# Stepwise mutation of a minibinder against an OmpH family protein

The target was an OmpH family outer membrane protein from the Terrabacteria group.

Target sequence: MKKLLTLIALLALATPVLAADKYASVDIDKVLKGYKKTEAINKDFQKREADIRVFIVDAQKSVVAATTDADRKKLEEKYAKELKSKMDKLQQDKIKALQGIENNVKKAIQAEGQKGTYALILTSNNALYGTVDISDSIIKTLNAAP

Starting binder sequence: ELRRYLLMRMLEQQKRAFEEFMEEAEKAIENSDDDDEKVASKIFIMIVYAHYLQLNNQVIEYLANQ

Structure prediction before any mutation:
Amino acid sequence: MKKLLTLIALLALATPVLAADKYASVDIDKVLKGYKKTEAINKDFQKREADIRVFIVDAQKSVVAATTDADRKKLEEKYAKELKSKMDKLQQDKIKALQGIENNVKKAIQAEGQKGTYALILTSNNALYGTVDISDSIIKTLNAAP
Amino acid sequence: ELRRYLLMRMLEQQKRAFEEFMEEAEKAIENSDDDDEKVASKIFIMIVYAHYLQLNNQVIEYLANQ
């Protein structure tokens, strides 16, 4: 009886102490603001948006300068198609960049989760108390990668 | 989820950019002395607006399929 109770007590001590869980939180806004590639991508998109606005102004001037209704209509149709193509390309590139950012952030979170042996990683909005904030570590990992 | 968060932010940024464009375009039309320039501006505003709706729907569809 005493030896069996001693063995049970040893097993009880081994299991709960060895399985302590840690939880982490990530502030997504902070990560995106700190991720240097996000800044470079946003600057590129801002320039391409500005170039589209220049294109619109130049197209309007060309339409106004047309001397016949037939030429004006041809220019309007041409520039409308070109504008649509430019806006579609920019949108497609934005979606691709967003997918790349998502993949890189997921990989950084997974790496930090493994390194810190966290049972769960939450967004900061869902983690009011009891988590380790790993946002700065995530940013460091992201900015160290090519 | 992270993907949904990023898409919602993209949608919000698109809405803000479009609202700024519309405000600037409407001011430019109101302040223009050139009637031909006003007509050209209104045509391209309608093109931009129609395409904004298409781009916005693309993001919404992406959200619904994720």

Nothing was measured in the laboratory: all structures and binding effects here are computational predictions.

## Step 1: Leu2His and Arg9Tyr

In the binder's first helix, Leu2 lay against the target's Ile28, Glu102 and Val105, and Arg9 against its Leu32. Together, Leu2His and Arg9Tyr were expected to weaken binding greatly. The variant could not be placed reliably on the target. A polar ring may fit poorly between Ile28 and Val105, but either mutation could have been responsible, and neither was kept.

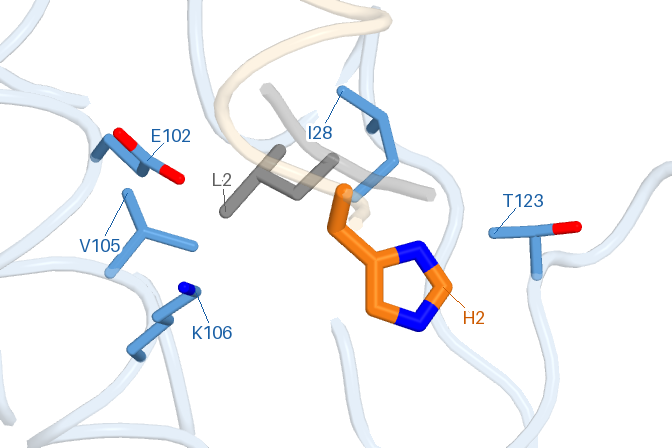
Leu2His, overlaid on the earlier design's pose near target Ile28, Glu102 and Val105, with the old side chain gray, the new one orange and target residues blue. Here and below, any dashes link polar atoms that lie close in one sampled model; a bond that most other predictions lack is treated as absent in the text.

## Step 2: Glu37Ala

Glu37, in the binder's second helix, only grazed the target's Val64. The binder with Glu37Ala was predicted to bind far less avidly than the running best, still the starting design. No dependable complex emerged, and so light a contact did not explain the loss. Glu37 stayed.

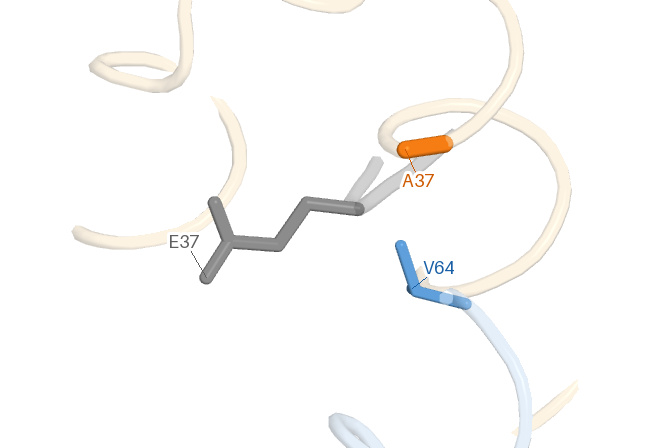
Glu37Ala beside target Val64.

## Step 3: Gln14Asn and Gln54Ala

Binder Gln14 brushed the target's Gln91, and binder Gln54 its Lys84. With Gln14Asn and Gln54Ala, the binder was expected to bind less tightly, and its position became uncertain. Both mutations shortened a polar side chain, perhaps pulling it out of reach of the target, but their effects could not be separated. Both were dropped.

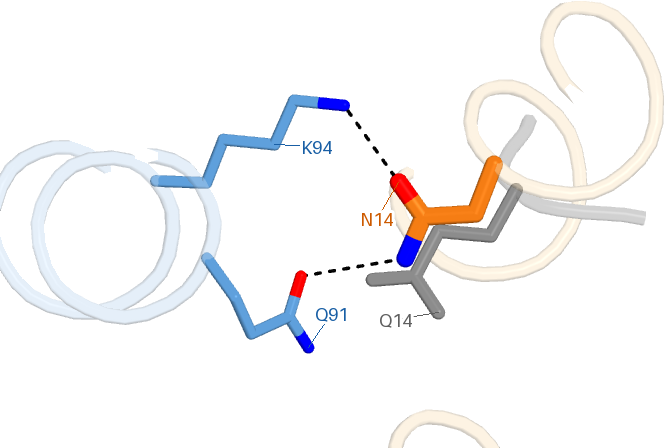
Gln14Asn near target Gln91 and Lys84's helical neighbor Lys94.

## Step 4: Tyr5Met and Ala40Phe

Binder Tyr5 rested on the target's Ile28 and Leu32 and hydrogen-bonded to its Asp29, while binder Ala40 lightly met Gln60, Val63 and Val64. Once Tyr5Met and Ala40Phe were made, the modelled interaction was severely undermined, leaving no trustworthy arrangement. Methionine lacks tyrosine's hydroxyl, and phenylalanine needs much more room than alanine. Either could have mattered, and the pair was discarded.

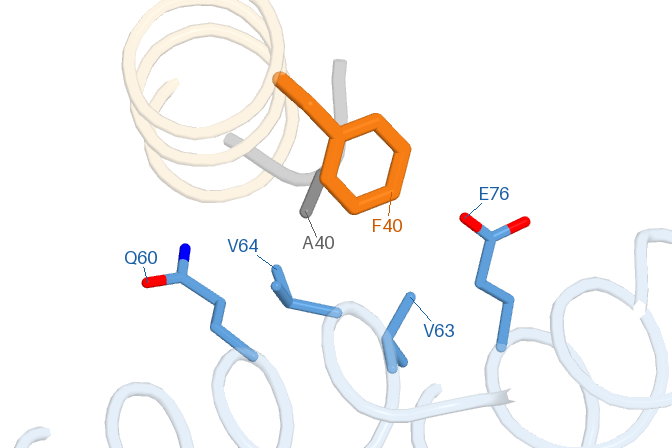
Ala40Phe among target Gln60, Val63, Val64 and Glu76.

## Step 5: Ala40Glu

Ala40Glu changed only the small binder residue facing the target's Gln60, Val63 and Val64. Predicted binding afterward was much weaker, and the binder had no well-defined placement. A longer, charged side chain probably suited this close, partly hydrophobic spot poorly. Alanine was retained.

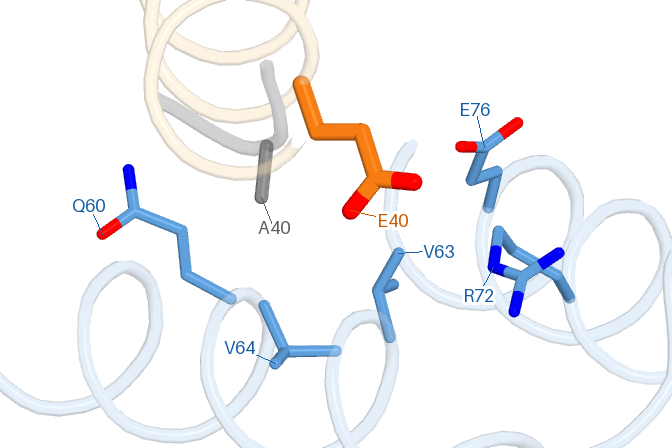
Ala40Glu, overlaid on the earlier design's pose near target Gln60, Val63, Val64, Arg72 and Glu76.

## Step 6: Leu2Val

Leu2Val shortened the binder side chain that met the target's Ile28, Glu102 and Val105. It was expected to weaken binding sharply, and the complex could not be modelled with confidence. Valine is hydrophobic too, but it reaches less far and favors helices less, so leucine's shape probably mattered. Leu2 remained.

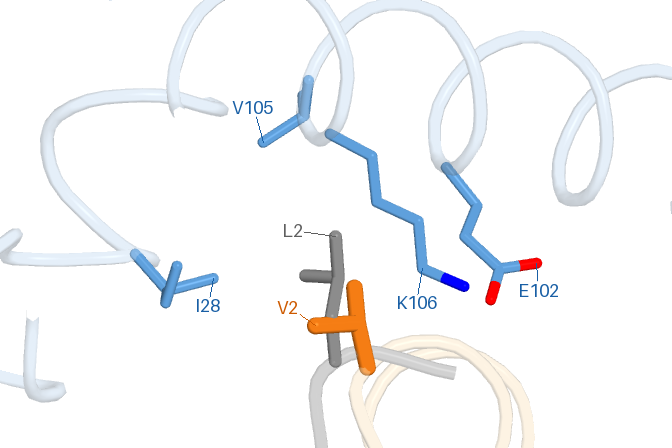
Leu2Val, overlaid on the earlier design's pose near target Ile28, Glu102, Val105 and Lys106.

## Step 7: Met10Val

Met10, in the binder's first helix, lay along the target's Lys94, Ile95 and Leu98. The binder with Met10Val was predicted to bind less avidly than the running best, with no reliable fit to inspect. A short, branched side chain probably could not cover the surface that flexible methionine reached. The mutation was set aside.

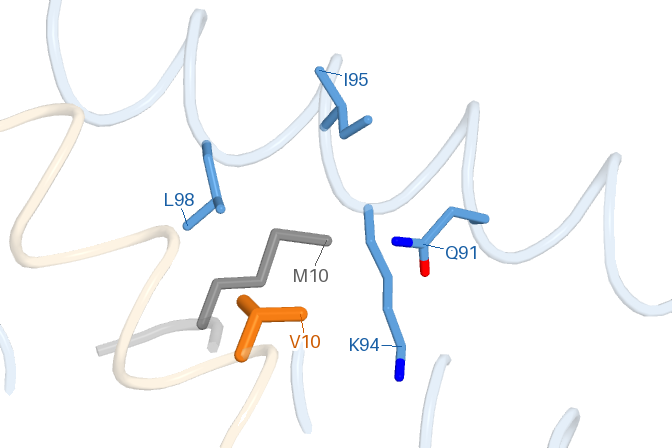
Met10Val facing target Gln91, Lys94, Ile95 and Leu98.

## Step 8: Gln54Asp

Gln54, in the binder's second helix, had only marginal contact with the target's Lys84. With Gln54Asp, the binder was expected to bind about as tightly as before. Asp54 formed a salt bridge with Lys84 but also came near the target's negatively charged Asp88, and binder His51 gained contact with target Leu83. Salt bridges at an interface's edge often add little because water competes for both charges, and here repulsion may also have offset the gain. The running best did not change.

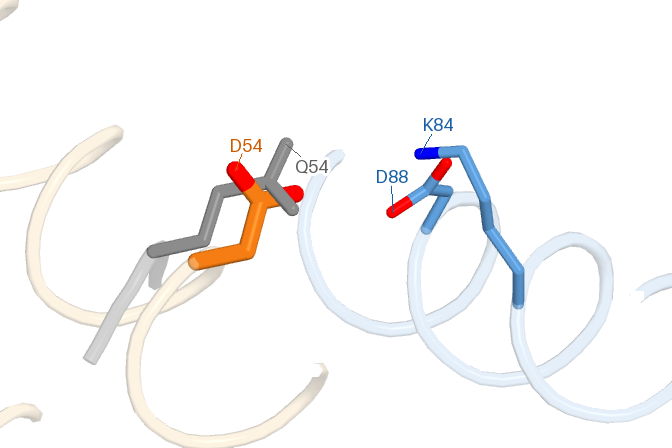
Gln54Asp near target Lys84 and Asp88.

## Step 9: Met10Gly and Ala40Pro

Binder Met10 covered the target's Lys94, Ile95 and Leu98, and binder Ala40 sat close to its Gln60, Val63 and Val64. Once Met10Gly and Ala40Pro were made, the predicted interaction was badly undermined, and no credible complex remained. Glycine removes the side chain and loosens a helix, while proline breaks its backbone hydrogen bonding, so both binder helices may have suffered. Neither mutation was carried forward.

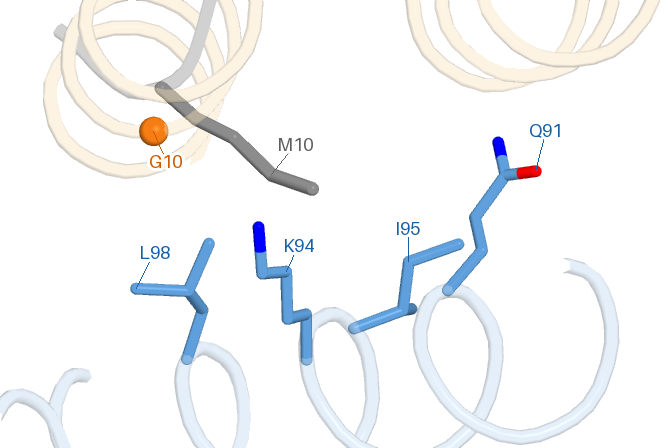
Met10Gly opposite target Gln91, Lys94, Ile95 and Leu98.

## Step 10: Phe21Leu

Phe21, in the binder's first helix, just reached the target's Ile56. Computed binding after Phe21Leu was far weaker, and the binder's placement was unresolved. That faint contact hardly accounted for the result, though the aromatic ring may also have braced the binder's own fold. Phenylalanine stayed.

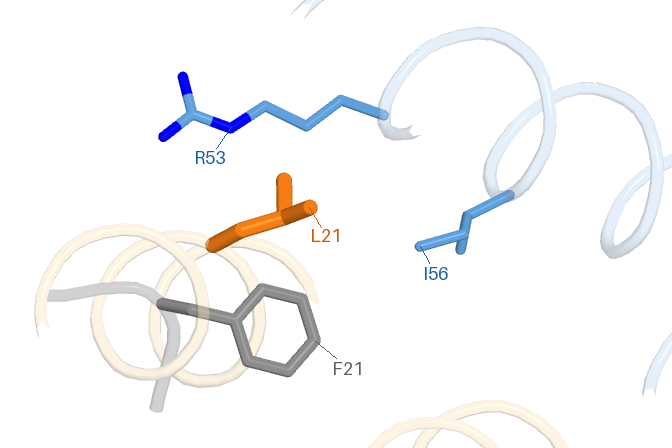
Phe21Leu near target Arg53 and Ile56.

## Step 11: Arg3Leu and Tyr5Glu

Binder Arg3 formed a salt bridge with the target's Glu102, although it also lay near the positive Lys106. Binder Tyr5 touched target Ile28 and Leu32 and hydrogen-bonded to Asp29. Arg3Leu and Tyr5Glu together were expected to weaken binding greatly, and they yielded no dependable structure of the complex. The first removed the charge needed for the salt bridge, and the second put an acid near Asp29 in place of a ring. Either was a plausible cause, and both were rejected.

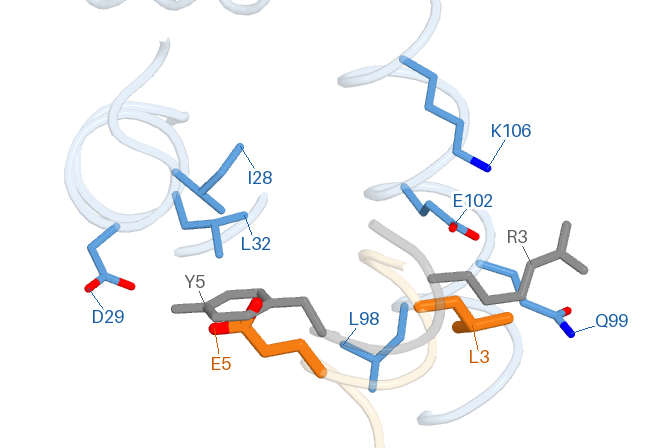
Arg3Leu and Tyr5Glu with target Ile28, Asp29, Leu32, Leu98, Gln99, Glu102 and Lys106.

## Step 12: Ile43His

Ile43, in the binder's second helix, made scant contact with the target's Glu76. The binder with Ile43His was predicted to bind far more avidly than the running best, and took its place.

His43 hydrogen-bonded to Glu76, giving the carboxylate a partner that isoleucine could not supply. Nearby, binder Ser41 gained a hydrogen bond to target Gln60, and binder Glu37 settled against target Val64. In the first helix, Arg3 was no longer near target Lys106, though Glu1 approached the like-charged target Glu102. The new polar pairing may have helped seat the whole second helix.

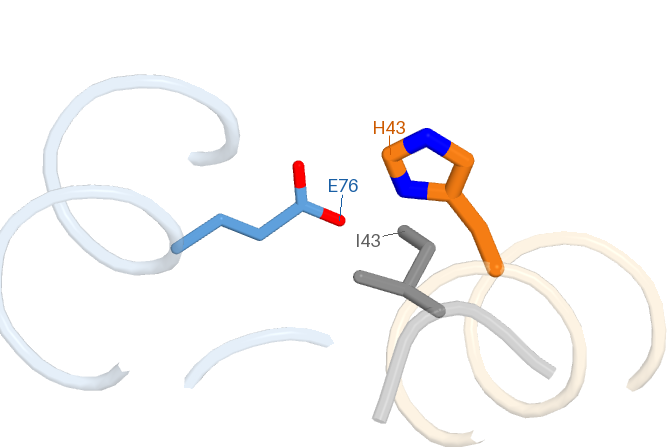
Ile43His beside target Glu76.

## Step 13: Leu55Gln

Leu55, farther along the binder's second helix, touched the target's Met87, Asp88 and Gln91 and made a backbone hydrogen bond to Gln91. With Leu55Gln, the binder was expected to bind more tightly. Gln55 still lay against Met87 and Gln91, and it hydrogen-bonded to the backbone of Met87, while the Asp88 contact and the earlier hydrogen bond disappeared. An amide probably suited this partly polar surface better than a purely hydrophobic side chain. The mutation joined Ile43His in the running best.

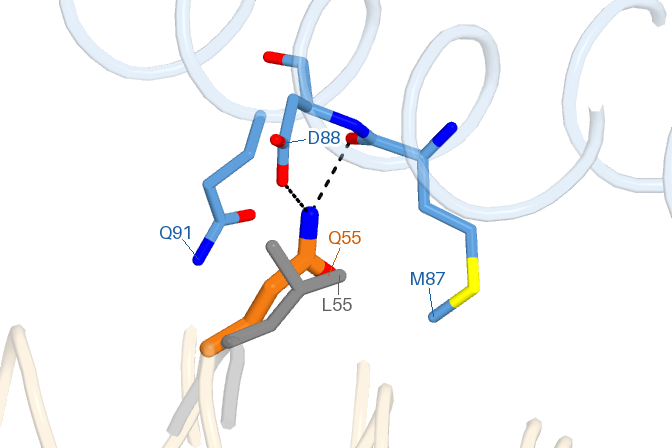
Leu55Gln among target Met87, Asp88 and Gln91.

## Step 14: Met10Leu and Glu37Ala

In the running best, binder Met10 met the target's Lys94, Ile95 and Leu98, and binder Glu37 leaned on its Val64. Once Met10Leu and Glu37Ala were made, the modelled interaction was greatly undermined.

Leu10 kept Lys94 and Leu98 but missed Ile95, and Ala37 still touched Val64. Other contacts shifted: binder Gln14 moved its hydrogen bond from target Lys94 to Gln91, binder Arg9 left target Leu32, and binder His51 lost a hydrogen bond to the backbone of target Ala80. Because Glu37Ala had already been unfavorable alone, the loss could not be pinned on Leu10. Neither was kept.

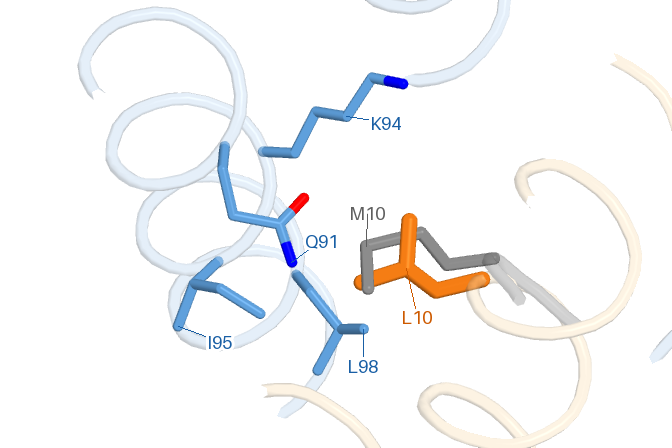
Met10Leu facing target Gln91, Lys94, Ile95 and Leu98.

## Step 15: Glu37Ala

Glu37Ala was next made alone in the running best, where binder Glu37 rested against target Val64. Predicted binding afterward was much weaker. Ala37 preserved that contact, while binder Gln14 again switched from target Lys94 to Gln91. The local contacts offered no clear explanation, but this mutation by itself was enough for a loss of the kind seen in step 14. Glu37 stayed.

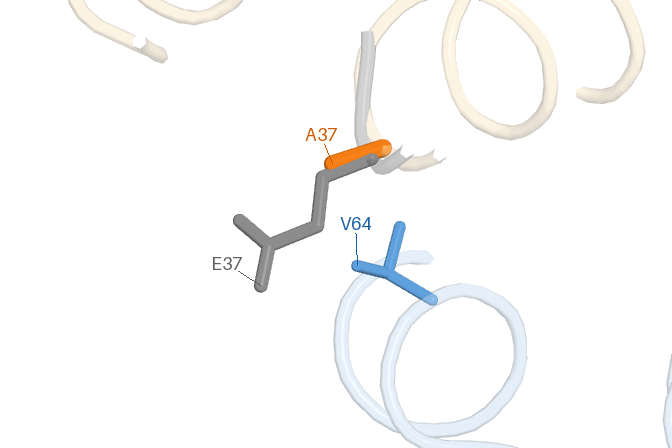
Glu37Ala next to target Val64.

## Step 16: Ile47Met

Ile47, in the binder's second helix, now only skimmed the target's Glu76 and Ala80. Ile47Met was expected to weaken binding. Met47 made firmer contact with Ala80, but binder His51, one turn away, lost its hydrogen bond to the Ala80 backbone. The longer side chain may have disturbed its neighbor's fit, and it was not adopted.

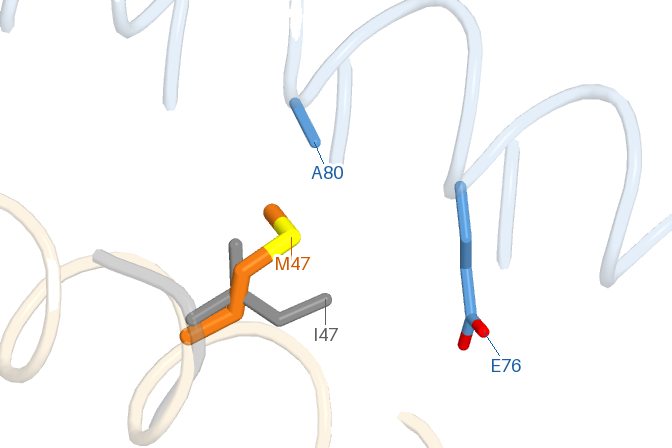
Ile47Met near target Glu76 and Ala80.

## Step 17: Ala17Gln and His51Leu

Ala17, in the binder's first helix, had no lasting contact with the target. Binder His51 lay against target Leu83, Lys84 and Met87 and hydrogen-bonded to the Ala80 backbone. The binder with Ala17Gln and His51Leu was predicted to bind more avidly than the running best, and both mutations were carried forward.

Gln17 reached the target's Glu49 and hydrogen-bonded to it. Leu51 gave up histidine's hydrogen bond but nestled among Ala80, Leu83, Lys84 and Met87, a largely hydrophobic patch. Both changes made chemical sense, but neither was tested alone, so the credit belonged to the pair.

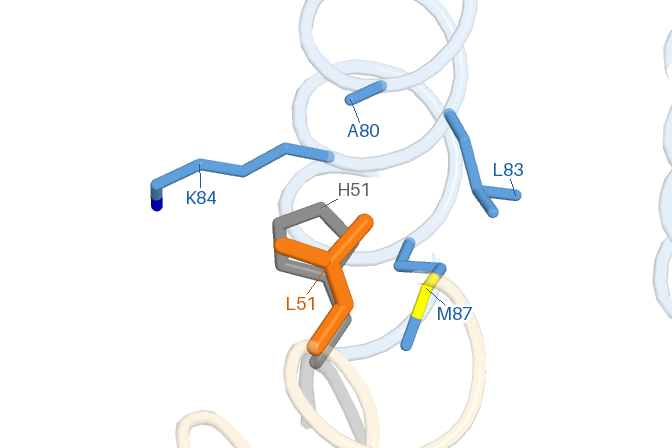
His51Leu among target Ala80, Leu83, Lys84 and Met87.

## Step 18: Gln55Asn

Binder Gln55 touched the target's Met87 and Gln91 and hydrogen-bonded to the Met87 backbone. With Gln55Asn, the binder was expected to bind about as tightly. Asn55 kept those contacts and added a hydrogen bond to Gln91. Elsewhere, binder Tyr62 gained a hydrogen bond to target Gln99 and binder Phe21 reached target Val57, but binder Gln17 and Leu51 lost target Glu49 and Met87, respectively. Either amide seemed to serve at this position, and the running best kept glutamine.

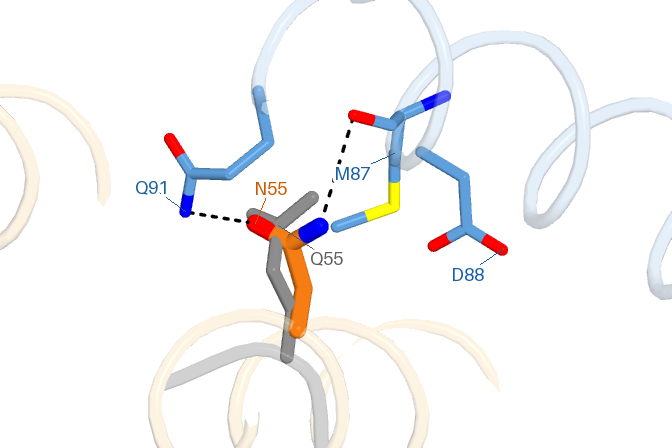
Gln55Asn with target Met87, Asp88 and Gln91.

## Step 19: Gln54Glu

Binder Gln54 still lay at the fringe of the target's Lys84. Once Gln54Glu was made, the predicted interaction was preserved roughly as in the running best. Glu54 formed a salt bridge with Lys84, this time without close approach to target Asp88. Since neither acid helped, the bridge itself was probably worth little. The mutation was not retained.

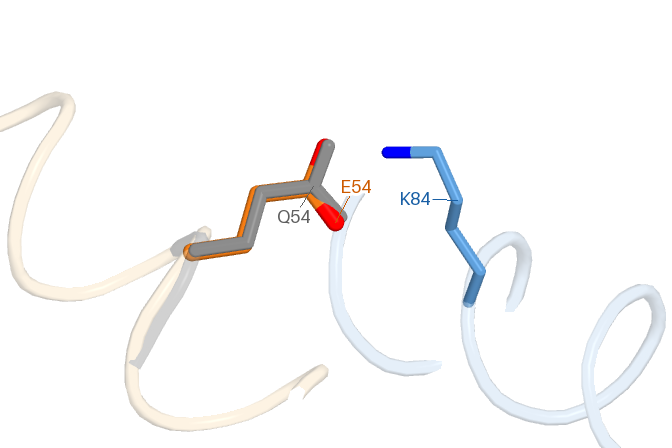
Gln54Glu beside target Lys84.

## The resulting design

The best design overall came from step 17 and carried Ala17Gln, Ile43His, His51Leu and Leu55Gln. It was predicted to bind far better than the starting design, with a confidently modelled interface.

Final binder sequence: ELRRYLLMRMLEQQKRQFEEFMEEAEKAIENSDDDDEKVASKHFIMIVYALYLQQNNQVIEYLANQ

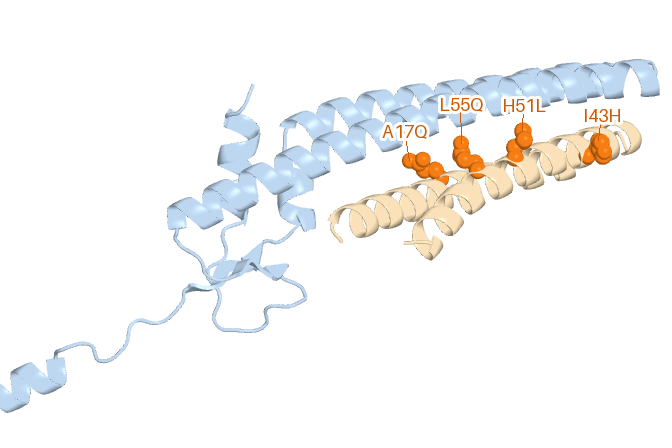
The whole final complex, with the target pale blue, the binder pale orange and side chains that differ from the start as orange spheres.

## What this target wants from a binder

On the binder's first helix, the predictions favored long hydrophobic side chains, with Leu2, Leu6 and Met10 covering the target surface around Ile28, Leu32, Leu98 and Val105, and aromatic Phe21 against its Arg53 and Ile56. Polar contacts accompanied this packing: binder Arg3 paired with target Glu102, Tyr5 and Arg9 with Asp29, Gln14 with Lys94, and Gln17 with Glu49. These polar positions were never mutated singly, so their individual worth remained uncertain.

On the second helix, the clearest predicted gains came from hydrogen-bonding side chains: histidine at binder position 43, facing target Glu76, and an amide at 55, facing the Met87 backbone. Hydrophobic residues lay between them, with binder Phe44 against target Val63 and Tyr79, Ile47 beside Glu76, and Val48 and Leu51 against Leu83. Leu51 was favored in combination with Gln17.

The predictions argued against shortening binder Leu2, Met10 or Phe21, putting a larger or charged residue at Ala40, exchanging Ile47 for methionine, or trimming Glu37 to alanine. They were indifferent to an added salt bridge from position 54 to target Lys84, and they favored keeping even some residues whose contact with the target looked slight.